Researcher: The target is a DUF1311 domain-containing protein from Paraburkholderia.

Target sequence: MIRHTRFLYLLALLPVFSIAKTVYSGEFDYHYFKSPEAYFSGRTAAEVARMCNSGEHASNDDLAQCSHLKFNKTSRRLESNLKAVRMKNASVDKSLRASGNPQASPFFEKAQSAWEAYRDNECYSETYAMGGAAEREIFFWECMASITDSRVKELDQLLTN

Starting minibinder: MTIPEIIEKLADPEEKRRAEVFFKLVQSVIANGSVSKEQGELMLAIAKKFFERILKNQEDDAQ

A model of the two together, with the target as the first chain:
């Protein structure tokens, strides 16, 4: 019954999507969003993966946490690439200092910080433009994951040269 | 590239399914008149931008 309302997804969500009042449509701070680990407590990683891959029997809250997991995975890749770029920059900075040139590291850190602000605000902006649909949190985390994945690939290019 | 063409190129089954559901939701809301024309056009533009980014990330992975 509830699973068939997921295909009827469109029908069950149309009132929510059209009317901001059925799902909290106000601003949210993603830092207070329950972690996937806490949310899926009591389920194995394999069970979660099967549910997330199929979407069967998944609530909108389940699907939002599936997208949150995707973001966390991409964030770990970003952290790995940042570590590698920072090590490369530290080595380059020694040569730059020796030649009296400005260092790369301070500006890389400013760029990375500005990129984080860009990602967060872009995803909020796009999500809020969708209105008050129950699926807006699913989209938010997908947006976060996809922009973070793009950054991972940009940093990959720095590491392959 | 149109949204249907972009969705057809997505290789990850989960991403493709989510894109199809999201696109159909947007189309339904617009067809039912639940949002203004301006909001509907913006929602389509946002969806297209999002799907294009997913496709580009996929293409970068396959390089």
């Amino acid at each position: 019954m509830i699973r068939h309302t997921r295909f009827l997804y469109l029908l069950a969500l149309l009132p929510v999507f059209s009317i901001a009042k059925t799902v909290y449509s106000g601003e949210f701070d993603y830092h207070y969003f329950k972690s996937p680990e806490a949310y899926f407590s009591g389920r194995t990683a394999a069970e979660v993966a099967r549910m997330c891959n199929s979407g069967e029997h998944a609530s909108n809250d389940d699907l939002a946490q599936c997208s949150h997991l995707k973001f966390n995975k991409t964030s770990r890749r970003l952290e790995s690439n940042l570590k590698a770029v920072r090590m490369k920059n530290a080595s380059v900075d020694k040569s730059l200092r020796a030649s009296g040139n400005p260092q790369a590291s301070p500006f890389f850190e400013k760029a990375q910080s500005a990129w984080e602000a860009y990602r967060d605000n872009e995803c909020y902006s796009e999500t809020y433009a969708m209105g008050g649909a129950a699926e807006r949190e699913i989209f938010f985390w997908e947006c976060m994951a996809s922009i973070t994945d793009s950054r991972v690939k940009e940093l990959d290019q720095l590491l392959t040269n | 590239m149109t949204i249907p063409e972009i969705i057809e190129k997505l290789a990850d089954p989960e991403e493709k399914r989510r894109a199809e559901v999201f696109f159909k939701l947007v189309q339904s809301v617009i067809a039912n008149g639940s949002v203004s024309k301006e909001q509907g056009e913006l929602m389509l533009a946002i969806a297209k931008k999002f799907f294009e980014r997913i496709l580009k990330n996929q293409e970068d992975d396959a390089q």

Modeller: All structures and binding outcomes here are computed predictions, not measurements.

Researcher: The first trial pairs R17V with L25Y in the binder's second helix. Is the variant predicted to bind more strongly or more weakly than the start?

Modeller: More strongly, and it becomes the parent sequence. R17 only grazes the target's N53, S54 and G55, whereas valine rests against S54. Y25 keeps leucine's contact with target E135, reaches A133 and hydrogen-bonds to the backbone of M130, which leucine's side chain cannot do. The edits come together, so neither can take the credit alone.

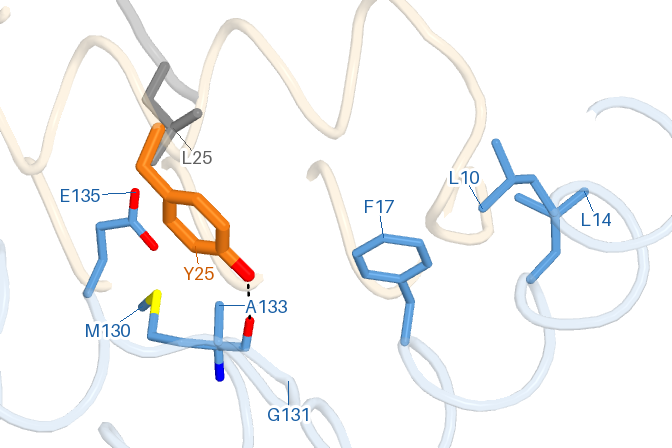
L25Y, with the old side chain gray, the new one orange and target residues, including M130, A133 and E135, blue. The close-ups each come from a single predicted structure, whose polar contacts are dashed; the discussion ignores those that don't recur across predictions.

Researcher: Does A47L, in the third helix, weaken predicted binding?

Modeller: No, it strengthens it, and the edit is kept. Alanine has no steady contact with the target, while leucine reaches its M130 and F139. The longer nonpolar side chain probably fills space over this hydrophobic patch.

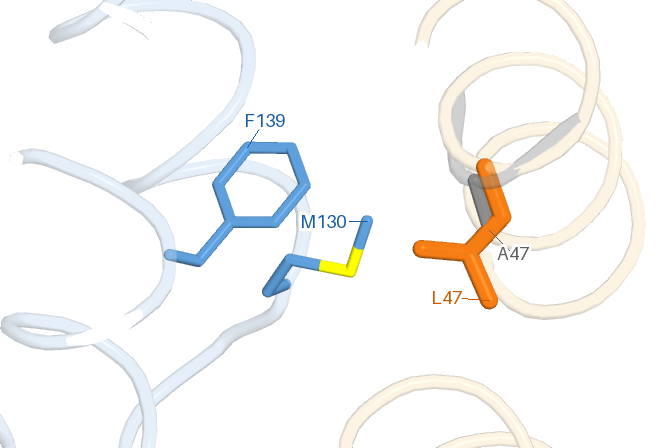
A47L beside target M130 and F139.

Researcher: Is E14G, in the second helix, a predicted gain, a loss or neutral?

Modeller: A large gain, and it carries forward. The glutamate lies against target C52 but brings its negative charge near target E142. Glycine removes that charge and only brushes C52 and N53, while the binder's R18 gains contact with target C66 and a hydrogen bond to S67, giving up one to the C52 backbone. Relief of both repulsion and crowding is a plausible reason.

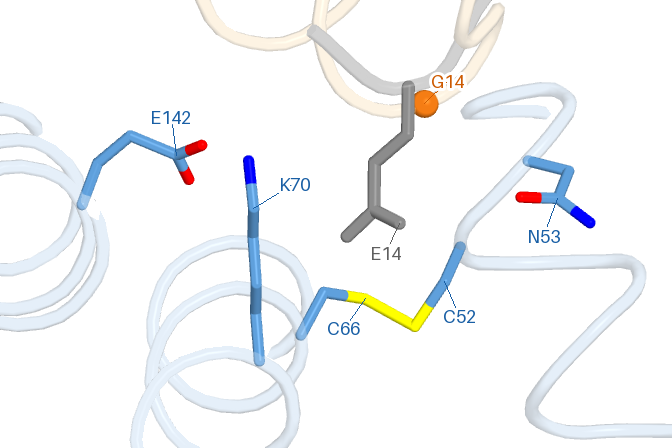
E14G with target C52, N53, C66 and E142.

Researcher: With F50L in the third helix, is binding expected to be stronger or weaker than for the parent sequence?

Modeller: Stronger, so L50 stays. Phenylalanine touches the target's F139, E142 and C143, and leucine keeps F139 and E142. Losing a contact does not explain an improvement, though a smaller hydrophobic side chain may fit this helix surface more easily than a rigid ring.

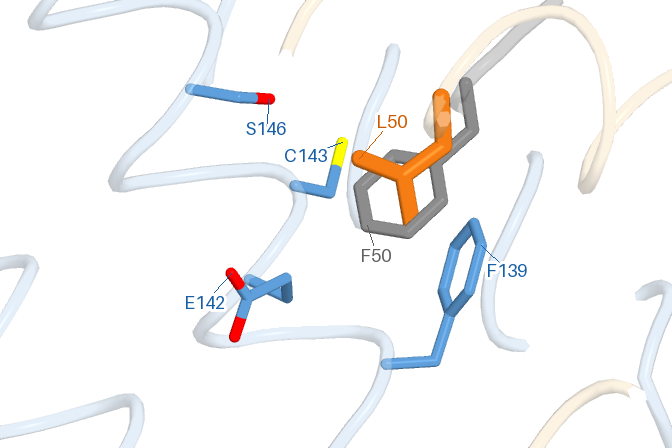
F50L with target F139, E142, C143 and S146.

Researcher: Does N57D, farther along that helix, make for a weaker binder in the predictions?

Modeller: Yes, weaker, and N57 is retained. Asparagine hydrogen-bonds to target S150 and the backbone of S146 while lying against D149 and K153. Aspartate loses those bonds and the K153 contact, and sits beside the negatively charged D149. The shapes are nearly identical, so the likely causes are the added charge and the loss of the amide's hydrogen-bond donor.

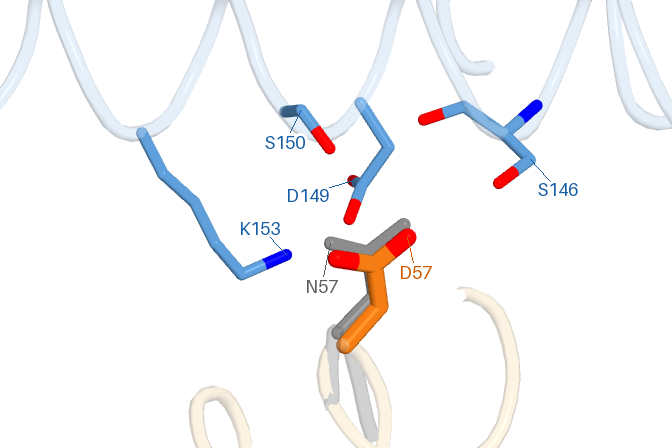
N57D among target S146, D149, S150 and K153.

Researcher: How would you label the computed effect of K49E, also in the third helix: gain, loss or neutral?

Modeller: Neutral, so the parent sequence stands. Lysine forms salt bridges with the target's E122 and E126. Glutamate gives them up and puts a like charge near E126. The contacts suggest a penalty that does not appear, perhaps because salt bridges often contribute little when water competes for the charges.

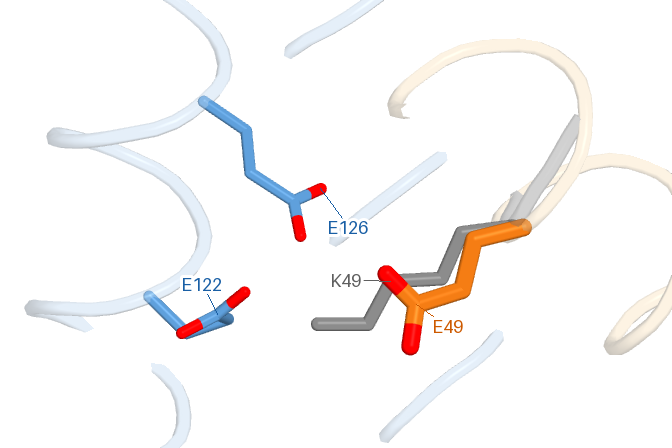
K49E beside target E122 and E126.

Researcher: Back in the second helix, is Y25K modelled as stronger or weaker than the parent sequence?

Modeller: Neither, about on par, and Y25 stays. Lysine still lies against target E135 but loses the A133 contact and the hydrogen bond to the M130 backbone. Either those interactions add little, or a positive charge near the acidic E135 makes up for them.

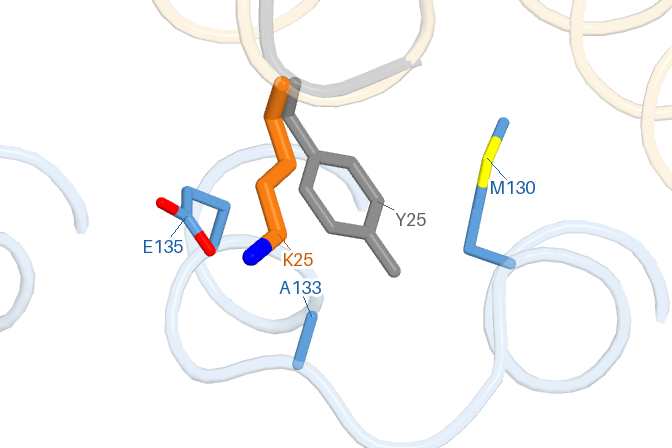
Y25K with target M130, A133 and E135.

Researcher: Do L50V and D60E, together in the third helix, weaken predicted binding?

Modeller: No, it is essentially unchanged, and neither is adopted. Valine holds on to target F139 but no longer reaches E142, and the binder's L47 loses touch with target M130. At binder position 60, either acid rests against target K153. A shorter hydrophobic residue at 50 seems tolerated, although the two edits could offset each other.

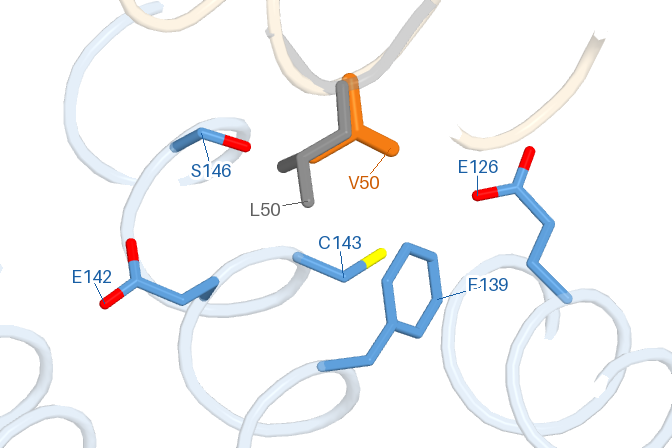
L50V with target F139, E142 and C143.

Researcher: Gain, loss or neutral: what is the prediction for N57Y?

Modeller: A large loss, so the parent sequence keeps N57. Tyrosine leans on the target's S150 and K153, but the hydrogen bonds to S150 and the S146 backbone disappear, along with the D149 contact. Both aspartate and tyrosine lose these bonds and fare worse, which suggests that the site favors a compact, neutral amide.

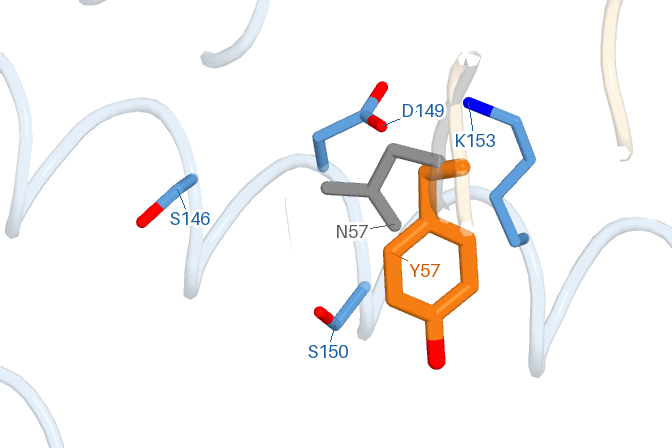
N57Y among target S146, D149, S150 and K153.

Researcher: Is a variant with L47H and I54S, both in the third helix, expected to bind more strongly or more weakly?

Modeller: More weakly, and both edits are dropped. L47 covers target M130 and F139, whereas histidine only skims M130. I54 touches target E142, whereas serine hardly reaches S146. Both edits replace nonpolar packing with a more polar group. The result fits the earlier benefit of A47L, but this trial cannot divide the cost between them.

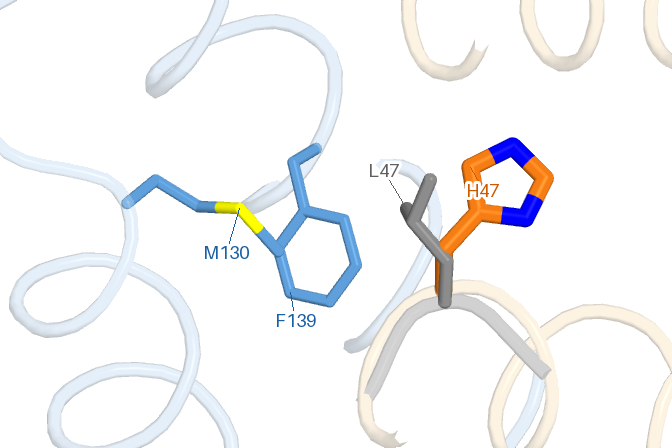
L47H beside target M130 and F139.

Researcher: Does F22I, in the second helix, lower the computed affinity?

Modeller: No, it raises it, and I22 joins the parent sequence. Isoleucine keeps the ring's contacts with the target's hydrophobic I138 and F139 and sheds the one with charged E142. Elsewhere, binder G14 gains a backbone-to-backbone hydrogen bond with target N53, and binder V17 meets target L63. The smaller side chain may let the helix settle more snugly.

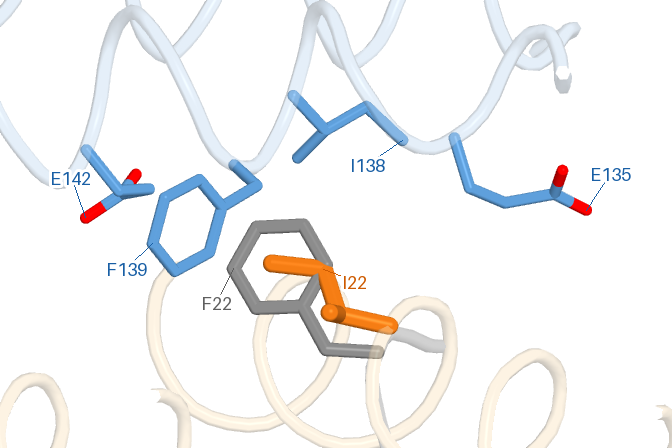
F22I with target I138, F139 and E142.

Researcher: Is K49R a stronger or weaker binder than the parent sequence, as modelled?

Modeller: About the same, so K49 remains. Arginine preserves the salt bridges to target E122 and E126 and adds a hydrogen bond to Y118, while binder L47 loses contact with target M130. Taken with K49E, this suggests that little depends on the charge pairing here.

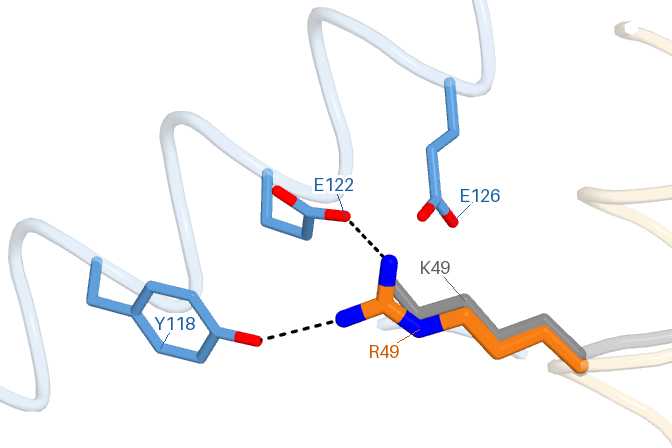
K49R with target Y118, E122 and E126.

Researcher: Is I46L, in the third helix, predicted to weaken binding?

Modeller: No, binding is about level, and I46 stays. Isoleucine sits against the target's E126, M130 and F139, and leucine keeps all but F139. Binder residues 22, 47 and 50 also touch that ring, which may be why moving the side chain's branch point matters so little.

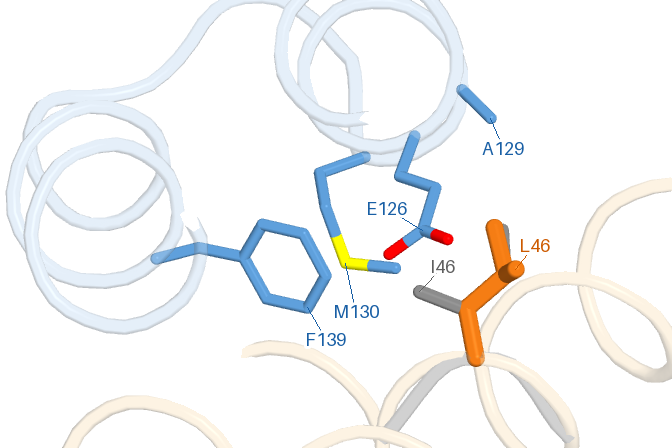
I46L with target E126, M130 and F139.

Researcher: Do R18Y and Y25S, both in the second helix, amount to a predicted gain, a loss or no change?

Modeller: A large loss, and neither is kept. R18 lies along the target's L63, C66 and I138, hydrogen-bonds to S67 and forms a salt bridge with E142. Tyrosine touches L63, C66 and E142 and bonds to the C52 backbone, but lacks the salt bridge, the S67 bond and the I138 contact. Serine at binder position 25 retains only target E135. Since Y25K loses similar contacts harmlessly, R18Y is the likelier cause, though no trial isolates it.

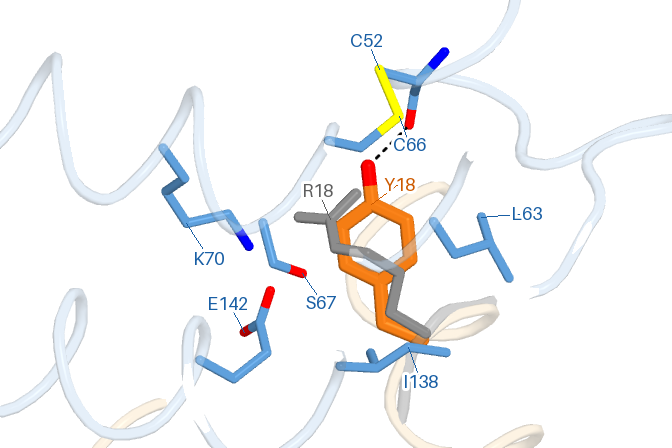
R18Y with target C52, L63, C66, S67, I138 and E142.

Researcher: Should we expect stronger or weaker binding from I54K?

Modeller: Neither, the prediction is on par with the parent sequence, which keeps I54. Isoleucine now only grazes the target's K70, E142 and S146. Lysine forms a salt bridge with E142, but binder G14 loses its bond to target N53 and binder V17 parts from target L63. These changes may cancel.

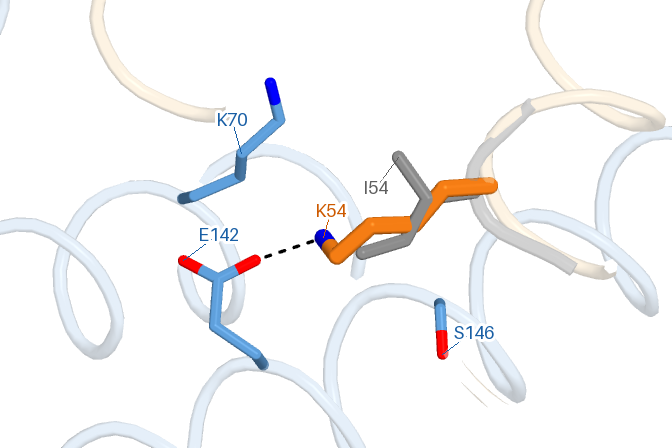
I54K with target K70, E142 and S146.

Researcher: Does G14V weaken the modelled binding?

Modeller: Yes, so G14 stays. Valine keeps the backbone bond to target N53 and adds packing against C52, N53 and S54. However, binder R18 loses target C66, and binder V21 loses target L63. Valine is uncharged, so glycine's advantage is probably about room as well as charge: a bulkier residue here may displace its neighbors.

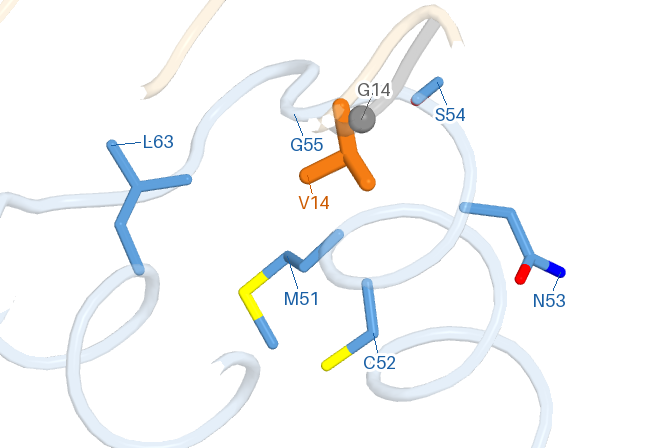
G14V with target C52, N53, S54 and L63.

Researcher: Would you call E15R, next door, a gain, a loss or neutral for predicted binding?

Modeller: Neutral, and it is not carried forward. Glutamate forms a salt bridge with target K70 while sitting near the like-charged E142. Arginine bridges to E142 instead and lies against K70. With opposite charges close together on the target, either residue seems to find both a partner and a source of repulsion.

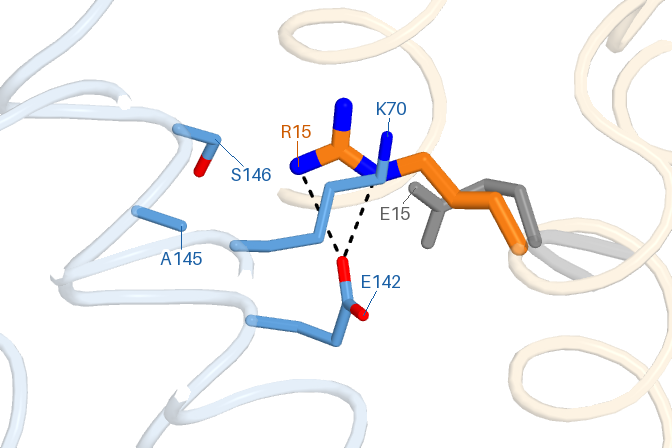
E15R with target K70 and E142.

Researcher: Is the I46T variant computed to bind more strongly or more weakly than the parent sequence?

Modeller: About equally, and I46 is retained. Threonine touches the same target residues, E126, M130 and F139, although binder G14 loses its bond to target N53 and binder L47 its contact with target M130. Threonine branches like isoleucine, which may preserve enough packing despite its hydroxyl.

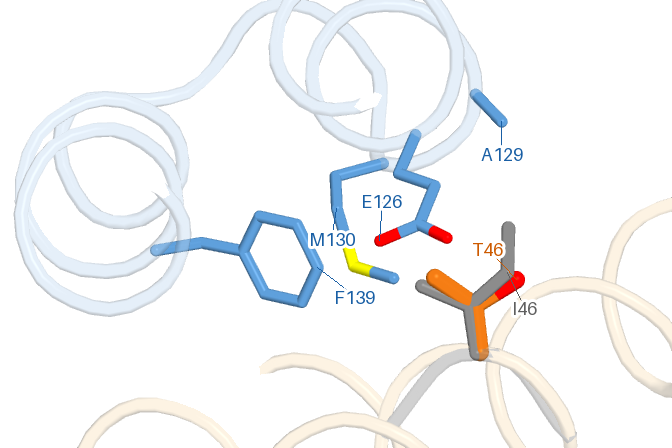
I46T with target E126, M130 and F139.

Researcher: Which design is best overall?

Modeller: The one carrying E14G, R17V, F22I, L25Y, A47L and F50L. It is predicted to bind far better than the start, and its interface is modelled with confidence.

Final sequence: MTIPEIIEKLADPGEKVRAEVIFKYVQSVIANGSVSKEQGELMLAILKKLFERILKNQEDDAQ

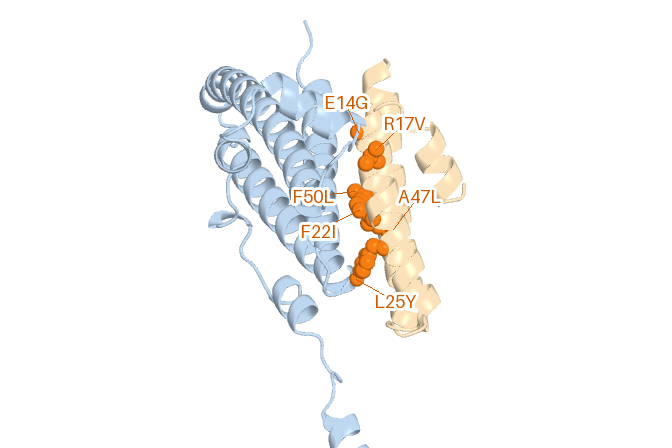
The final complex, with the target pale blue, the binder pale orange and side chains that differ from the start as orange spheres.

Researcher: What does this target want from a binder?

Modeller: The predictions favor medium-sized aliphatic side chains over the target's M130, I138 and F139. On the binder, that means leucine over alanine at 47, and isoleucine at 22 and leucine at 50 over phenylalanine. On one side of this patch they favor asparagine at 57, bonding to target S146 and S150. On the other they favor glycine at 14, close to target N53, and probably arginine at 18, reaching target S67 and E142.

Valine at binder position 17 and tyrosine at 25 help as a pair, though lysine serves about as well at 25. Positions 15, 46 and 49 tolerate the edits tried, as 54 does lysine, so an extra salt bridge or hydrogen bond need not improve predicted binding. The changes to avoid are glutamate or valine at 14, aspartate or tyrosine at 57, and the pairs L47H with I54S and R18Y with Y25S.